# Mutating a nanobody against a ricin B lectin domain

The starting design was a nanobody (VHH) modelled against a ricin B lectin domain-containing protein from Blattodea.

Target sequence: MAFYIQSVDNGLYLDVRGENEAAGIDVIVYDFHGKKNQQWRYNNGMIFSKLNNLVIDVDSDNRIVMVEPSETSKQKWYFDDDFTIRNEDGLVLDVQKGSKKAGTQVIAFKKHGEPNQKFRIVPINKVK

Starting nanobody: QVQLQESGGGLVQAGGSLRLSCTTSGFIGGNDLISWFRQAPGEEREFVGAITWSGGYTDYADSVKGRFTISRDNAKNTFYLQMNSLKTEDTAVYYCARFWISRATGFTEVWGQGTQVTVSS

A model of the two together, with the target as the first chain:
């Protein structure tokens, strides 16, 4: 089953920039359009894009990027009941502070629990 | 396994109130979300509102904000949709749905069979 991931803070959706299928492409938040680069699957702890078979990972600059699945601690994520999405290193998905703009970067950051670290899961059939 | 049963639908006059119930299985974890949707004849199914299993987060469609409230019964596996100030455009079949994320099954959804709400002028 596929789903959308929506920022609680700004209402924007987790998005693979530009529908780009290449490894290393960054993840942003963007206005809803429902295409495959906003659709996600969750399997074996990894968050797969429906665009391709790449998974959410963290690069050396703490940016959220799409890479080949390798089951590392940076690729294994938990959806916690406080709406944070936390990897096995303890970092959470974070919309860079203060921005409500489409195209804003998603990073991995120390958990603080502010709204820019909170995401809700949206069933595909919820949004039209 | 996981099942949902809606009840409480019926005929009500505009301006009136109605409470729907959704009885389900116990807590699953994994962003366990109870949601209400509705579908009028010839229309696509539309989101009404959602509540987390814990009750700590609720969300509502703009068309129902201030009129509808989702709550849970702490003693039972039951969730409610309280519908106040009903309008004829609220006429629809109302569905309870449950969504969760599990490492074993991924993102999962289950739907009830629906209960009819008819609002007369």
């Amino acid at each position: 089953m596929a789903f959308y991931i929506q920022s609680v803070d700004n209402g924007l959706y987790l998005d693979v920039r530009g529908e780009n299928e290449a490894a290393g492409i960054d993840v942003i938040v963007y206005d809803f359009h429902g295409k495959k680069n906003q659709q996600w699957r969750y399997n074996n702890g990894m968050i797969f894009s429906k665009l391709n078979n790449l998974v959410i990972d963290v690069d050396s600059d703490n940016r959220i990027v799409m890479v080949e699945p390798s089951e590392t601690s940076k690729q294994k994520w938990y959806f916690d009941d406080d709406f944070t999405i936390r990897n096995e290193d303890g970092l959470v998905l974070d919309v860079q502070k203060g921005s409500k703009k489409a195209g804003t970067q998603v990073i991995a950051f120390k958990k603080h629990g502010e709204p820019n670290q909170k995401f809700r899961i949206v069933p595909i059939n919820k949004v039209k | 396994q996981v099942q949902l049963q809606e009840s409480g639908g019926g005929l009500v006059q505009a301006g009136g109130s109605l409470r729907l119930s959704c009885t389900t299985s116990g807590f699953i974890g994994g962003n366990d979300l109870i949601s209400w949707f509705r579908q009028a004849p010839g229309e696509e199914r539309e989101f009404v509102g959602a509540i987390t299993w814990s009750g700590g987060y609720t969300d509502y469609a703009d068309s129902v904000k201030g009129r509808f409230t989702i709550s849970r019964d702490n003693a039972k596996n039951t969730f409610y949709l309280q519908m106040n100030s009903l309008k004829t455009e609220d006429t629809a079949v109302y569905y309870c749905a449950r969504f969760w994320i599990s490492r074993a099954t991924g993102f999962t959804e289950v739907w009830g069979q629906g209960t009819q709400v008819t609002v007369s002028s």

All structures and outcomes here were predicted by computer, and none was measured. Residues are numbered sequentially along each chain, without an antibody numbering scheme.

The binder's CDR3 lay across a largely hydrophobic surface: Ile101 met target Phe3, Tyr42 and Phe79, while Phe99 and Phe107 met target Pro123. In CDR2, Thr52 and Tyr57 rested against target Phe83, and Asp59 formed a salt bridge with target Lys126. Each trial mutated the parent sequence, meaning the best binder so far, and was compared with it.

## Trial 1: phenylalanine 107 to leucine

Changing phenylalanine 107 to leucine was predicted to leave binding about the same. The smaller side chain lost target Ile121 but still reached Met1, Phe3 and Pro123, apparently enough hydrophobic contact for this position. The parent sequence was retained.

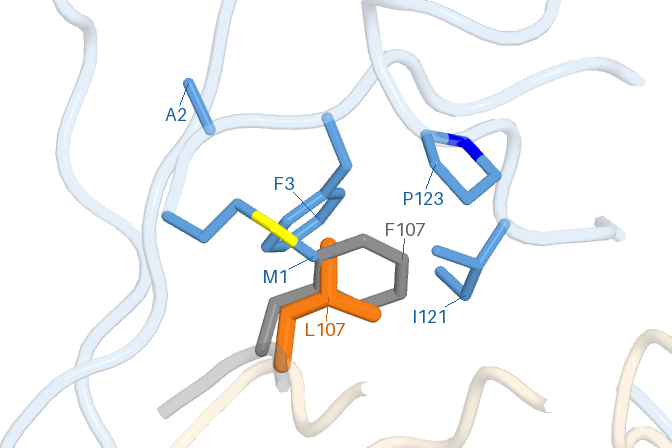
Phenylalanine 107 (gray) to leucine (orange), with target Met1, Phe3, Ile121 and Pro123 in blue. The close-ups each come from a single predicted structure, whose polar contacts are dashed; the text goes by what most predictions agree on, which may be fewer bonds.

## Trial 2: arginine 103 to proline

Arginine 103 to proline made little difference to predicted binding and was not kept. This CDR3 position gave up a salt bridge with target Glu88 but no longer held a positive charge near Lys76. In a shifted pose, its backbone hydrogen-bonded to that of target Asn44, so gains and losses may have cancelled.

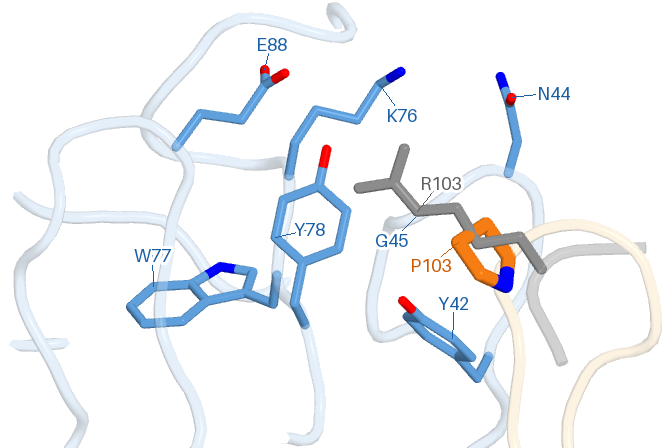
Arginine 103 to proline, with target Tyr42, Asn44, Lys76, Tyr78 and Glu88.

## Trial 3: tyrosine 57 to phenylalanine, phenylalanine 107 to leucine

Together, tyrosine 57 to phenylalanine and phenylalanine 107 to leucine were predicted neither to stabilize nor to destabilize the complex appreciably. Binder Phe57 stayed against target Phe83 and Arg120 but, lacking a hydroxyl, lost the hydrogen bond to Arg120. Leu107 again fell short of target Ile121. Neither mutation was carried forward.

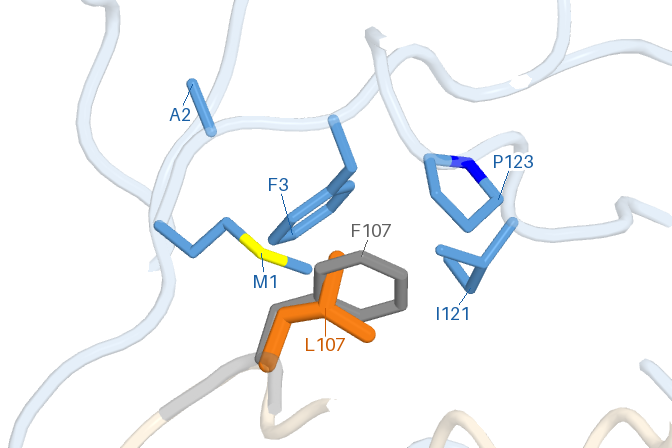
Phenylalanine 107 to leucine, with target Met1, Phe3, Ile121 and Pro123.

## Trial 4: asparagine 31 to aspartate, serine 102 to aspartate

Mutating asparagine 31 to aspartate and serine 102 to aspartate was predicted to impair binding, and both were dropped. In CDR1, Asn31 had only grazed the target, whereas Asp31 placed a negative charge near target Asp81. Binder position 102 remained marginal to target Tyr42. Repulsion is a plausible cause, although the mutations were not tested separately.

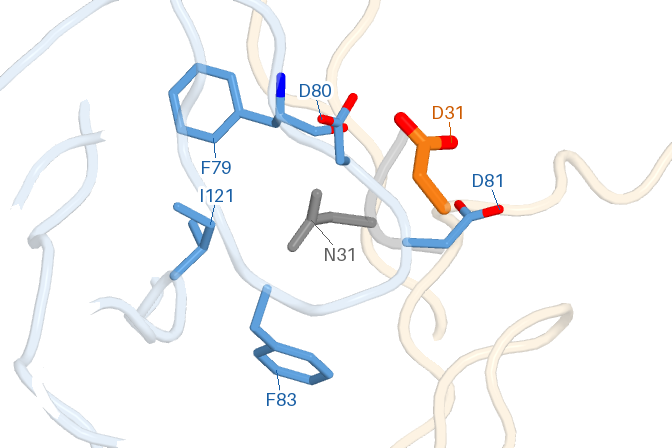
Asparagine 31 to aspartate, with target Phe79, Asp80, Asp81 and Phe83.

## Trial 5: isoleucine 101 to phenylalanine

With isoleucine 101 changed to phenylalanine, the nanobody was predicted to bind much more tightly, and it became the parent sequence. The ring kept the contacts with target Phe3, Tyr42 and Phe79 and extended to Ile121, probably filling this aromatic patch more completely. The pose also shifted, bringing binder Phe47, Ala50 and Thr52 against target Arg120, Phe83 and Asp81, respectively.

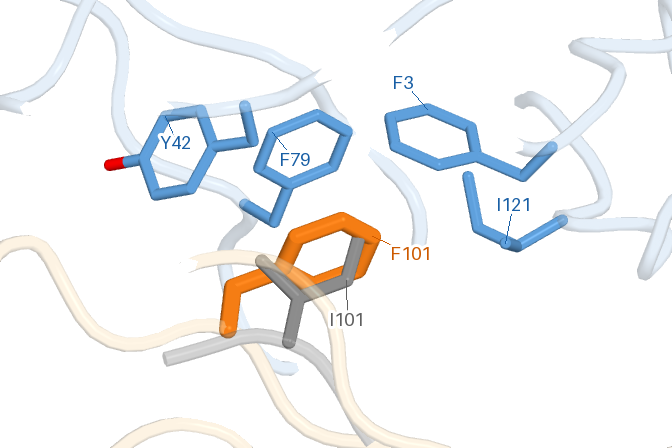
Isoleucine 101 to phenylalanine, with target Phe3, Tyr42, Phe79 and Ile121.

## Trial 6: leucine 33 to arginine, threonine 52 to serine

Leucine 33 to arginine with threonine 52 to serine was predicted to stabilize the complex, and both entered the parent sequence. In CDR1, Arg33 preserved leucine's contact with target Phe83 and added a hydrogen bond to the backbone of Phe119, as its long stem and polar tip allow. Ser52 kept target Asp81 but lost Phe83, and binder Asn31 lost its hold on target Phe79. The new hydrogen bond may have helped, but neither mutation can be credited alone.

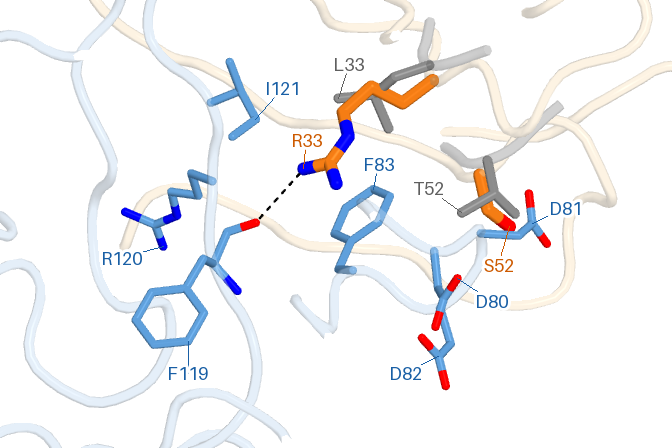
Leucine 33 to arginine and threonine 52 to serine, with target Asp81, Phe83 and Phe119.

## Trial 7: arginine 33 to glutamate, phenylalanine 107 to leucine

Combining arginine 33 to glutamate with phenylalanine 107 to leucine was predicted to impair binding severely, so the parent sequence stood. Glu33 lost the hydrogen bond to target Phe119 and scarcely reached Phe83, while Leu107 lost target Met1 and Pro123. Since the leucine had been tolerated earlier, glutamate is the likelier cause, though that comparison involved a different parent sequence.

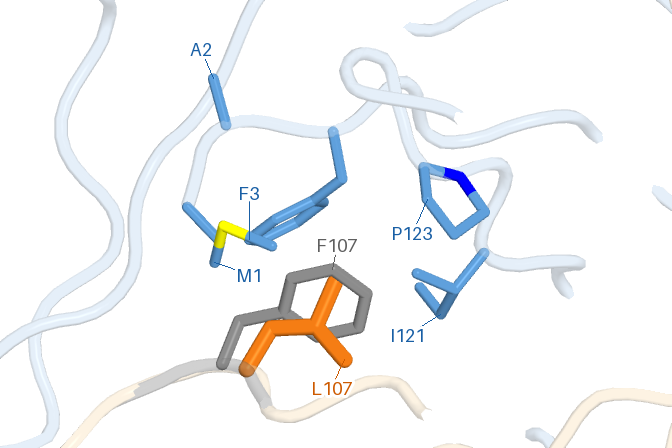
Phenylalanine 107 to leucine, with target Met1, Phe3, Ile121 and Pro123.

## Trial 8: serine 52 to tyrosine

The serine 52 to tyrosine variant was predicted to bind more weakly and was set aside. Tyrosine left target Asp81 for Phe83 and Arg120 and hydrogen-bonded to the backbone of Ile121. However, the pose shifted, and binder Arg33 lost target Phe83 and Phe119. The bulky ring seems to have cost more than it supplied, even with new hydrogen bonds elsewhere in CDR1.

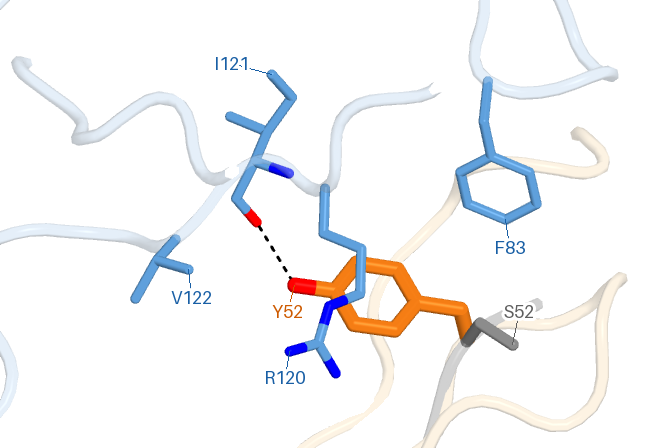
Serine 52 to tyrosine, with the old binder laid onto the new pose beside target Phe83, Arg120 and Ile121.

## Trial 9: phenylalanine 99 to leucine

Phenylalanine 99 to leucine was predicted to improve binding and joined the parent sequence. Both side chains lay against target Ile121 and Pro123, so the contacts do not explain the gain.

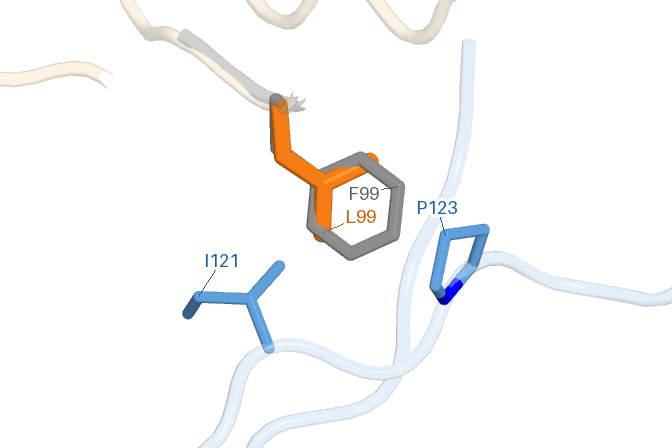
Phenylalanine 99 to leucine, with target Ile121 and Pro123.

## Trial 10: phenylalanine 101 to valine

Changing phenylalanine 101 to valine was predicted to destabilize the complex. Valine retained target Tyr42 and Phe79 but lost Phe3 and Ile121, suggesting that it was too short to span the patch. Binder Arg103 also lost a backbone hydrogen bond with target Asn44. Phenylalanine stayed.

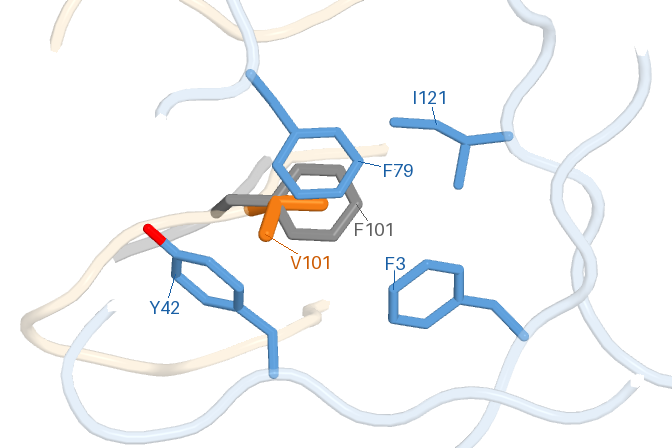
Phenylalanine 101 to valine, with target Phe3, Tyr42, Phe79 and Ile121.

## Trial 11: phenylalanine 101 to tyrosine

Weaker binding was predicted for phenylalanine 101 to tyrosine, which was discarded. Tyrosine kept target Tyr42, Phe79 and Ile121 but lost Phe3, and binder Arg103 parted from target Tyr42. An aromatic ring alone was thus insufficient, perhaps because the polar hydroxyl fitted poorly in this hydrophobic site.

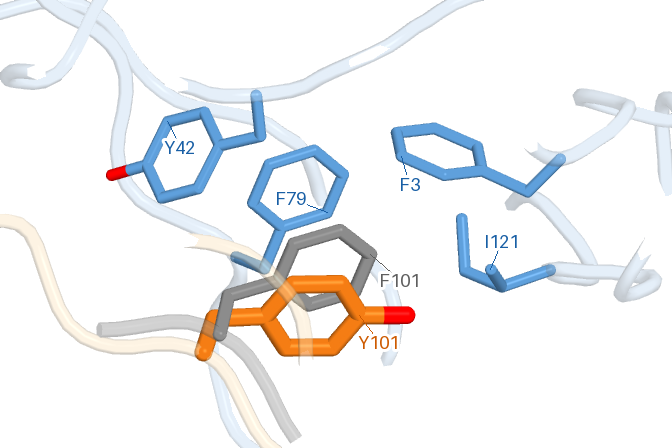
Phenylalanine 101 to tyrosine, with target Phe3, Tyr42, Phe79 and Ile121.

## Trial 12: phenylalanine 107 to tyrosine

Phenylalanine 107 to tyrosine left predicted binding essentially unchanged and was not adopted. The ring exchanged target Pro123 for Ala2 while keeping Met1, Phe3 and Ile121. This site appeared to accommodate a hydroxyl more readily than binder position 101.

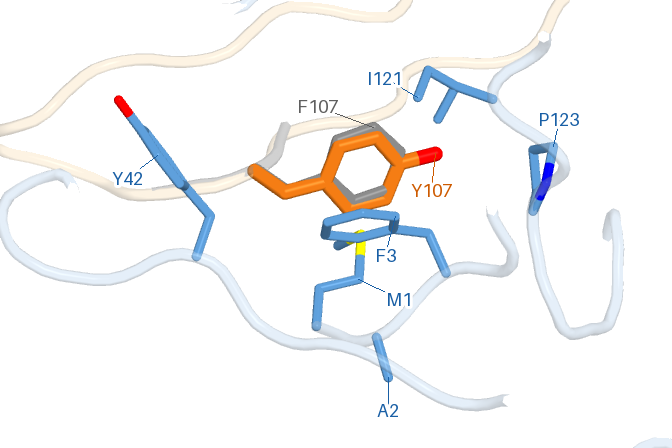
Phenylalanine 107 to tyrosine, with target Met1, Ala2, Phe3, Ile121 and Pro123.

## Trial 13: serine 52 to glutamate

Serine 52 to glutamate was predicted to destabilize the complex greatly and was rejected. In the current parent sequence, serine touched target Asp81 and Phe83. Glutamate lost Phe83 and pressed a negative charge against Asp81. Binder Ser54 lost its hydrogen bond to that aspartate, and binder Tyr57 lost target Asp81 and Asp82, suggesting that repulsion unsettled the surrounding CDR2 loop.

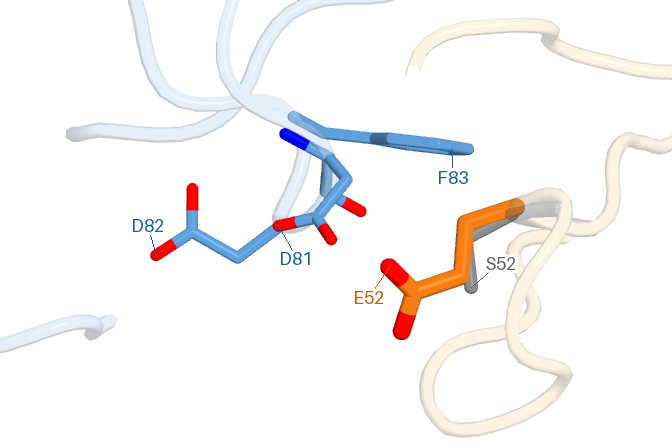
Serine 52 to glutamate, with target Asp81, Asp82 and Phe83.

## Trial 14: serine 54 to asparagine

The serine 54 to asparagine variant was predicted to bind about as tightly as the parent sequence, which was kept. Serine's hydrogen bond to target Asp81 gave way to a glancing contact, implying that this bond contributed little by itself.

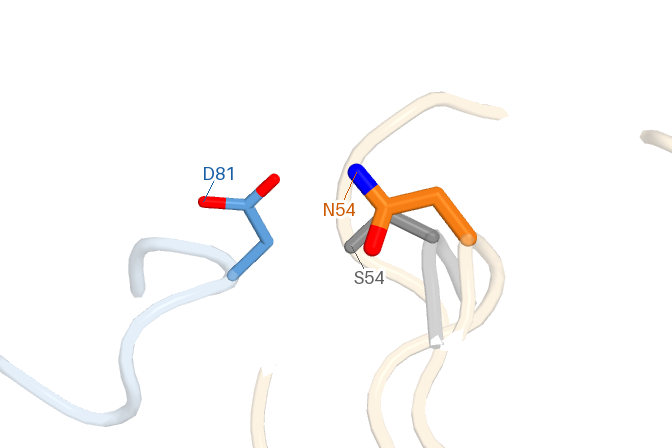
Serine 54 to asparagine, with target Asp81.

## Trial 15: tyrosine 57 to phenylalanine

Tyrosine 57 to phenylalanine had no clear effect on predicted stability and was not carried forward. The ring remained on target Phe83 while trading Asp81 and Asp82 for Lys118. As in trial 3, the hydroxyl seemed dispensable.

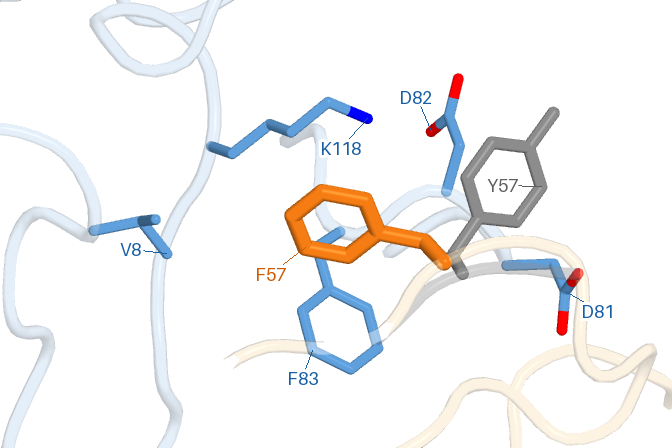
Tyrosine 57 to phenylalanine, with target Asp81, Asp82, Phe83 and Lys118.

## The resulting design

The best design, reached in trial 9, combined leucine 33 to arginine, threonine 52 to serine, phenylalanine 99 to leucine and isoleucine 101 to phenylalanine. It was predicted to bind much more tightly than the starting nanobody, with a confidently modelled interface.

Final nanobody: QVQLQESGGGLVQAGGSLRLSCTTSGFIGGNDRISWFRQAPGEEREFVGAISWSGGYTDYADSVKGRFTISRDNAKNTFYLQMNSLKTEDTAVYYCARLWFSRATGFTEVWGQGTQVTVSS

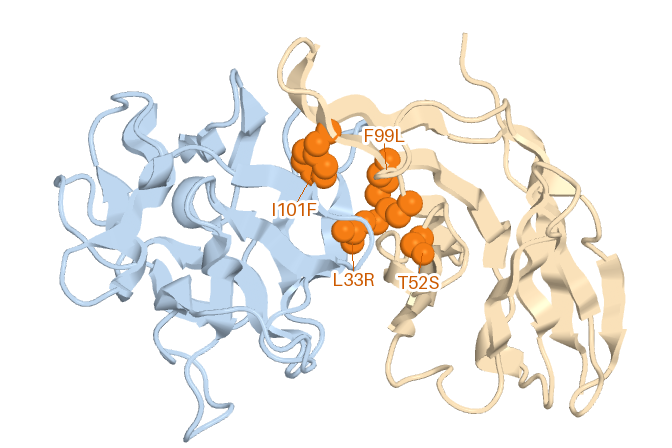
The final complex, with the target pale blue, the binder pale orange and side chains that differ from the start as orange spheres.

## What this target wants from a binder

The predictions favored a hydrophobic CDR3 anchor, with phenylalanine at binder position 101 spanning target Phe3, Tyr42, Phe79 and Ile121, and leucine at 99 against target Ile121 and Pro123. Around target Asp81 and Phe83, they favored the binder pairing of a small, neutral serine at 52 with arginine at 33, which reached the backbone of target Phe119.

Other binder positions were more permissive: 107 accepted phenylalanine, tyrosine or, in the starting design, leucine; 57 accepted tyrosine or phenylalanine; and 54 and 103 each tolerated the substitution tried. The predictions disfavored smaller or hydroxyl-bearing side chains at 101, a bulky ring at 52, and acidic residues near target Asp81 and Phe83, most clearly at binder position 52 and possibly at 31 and 33.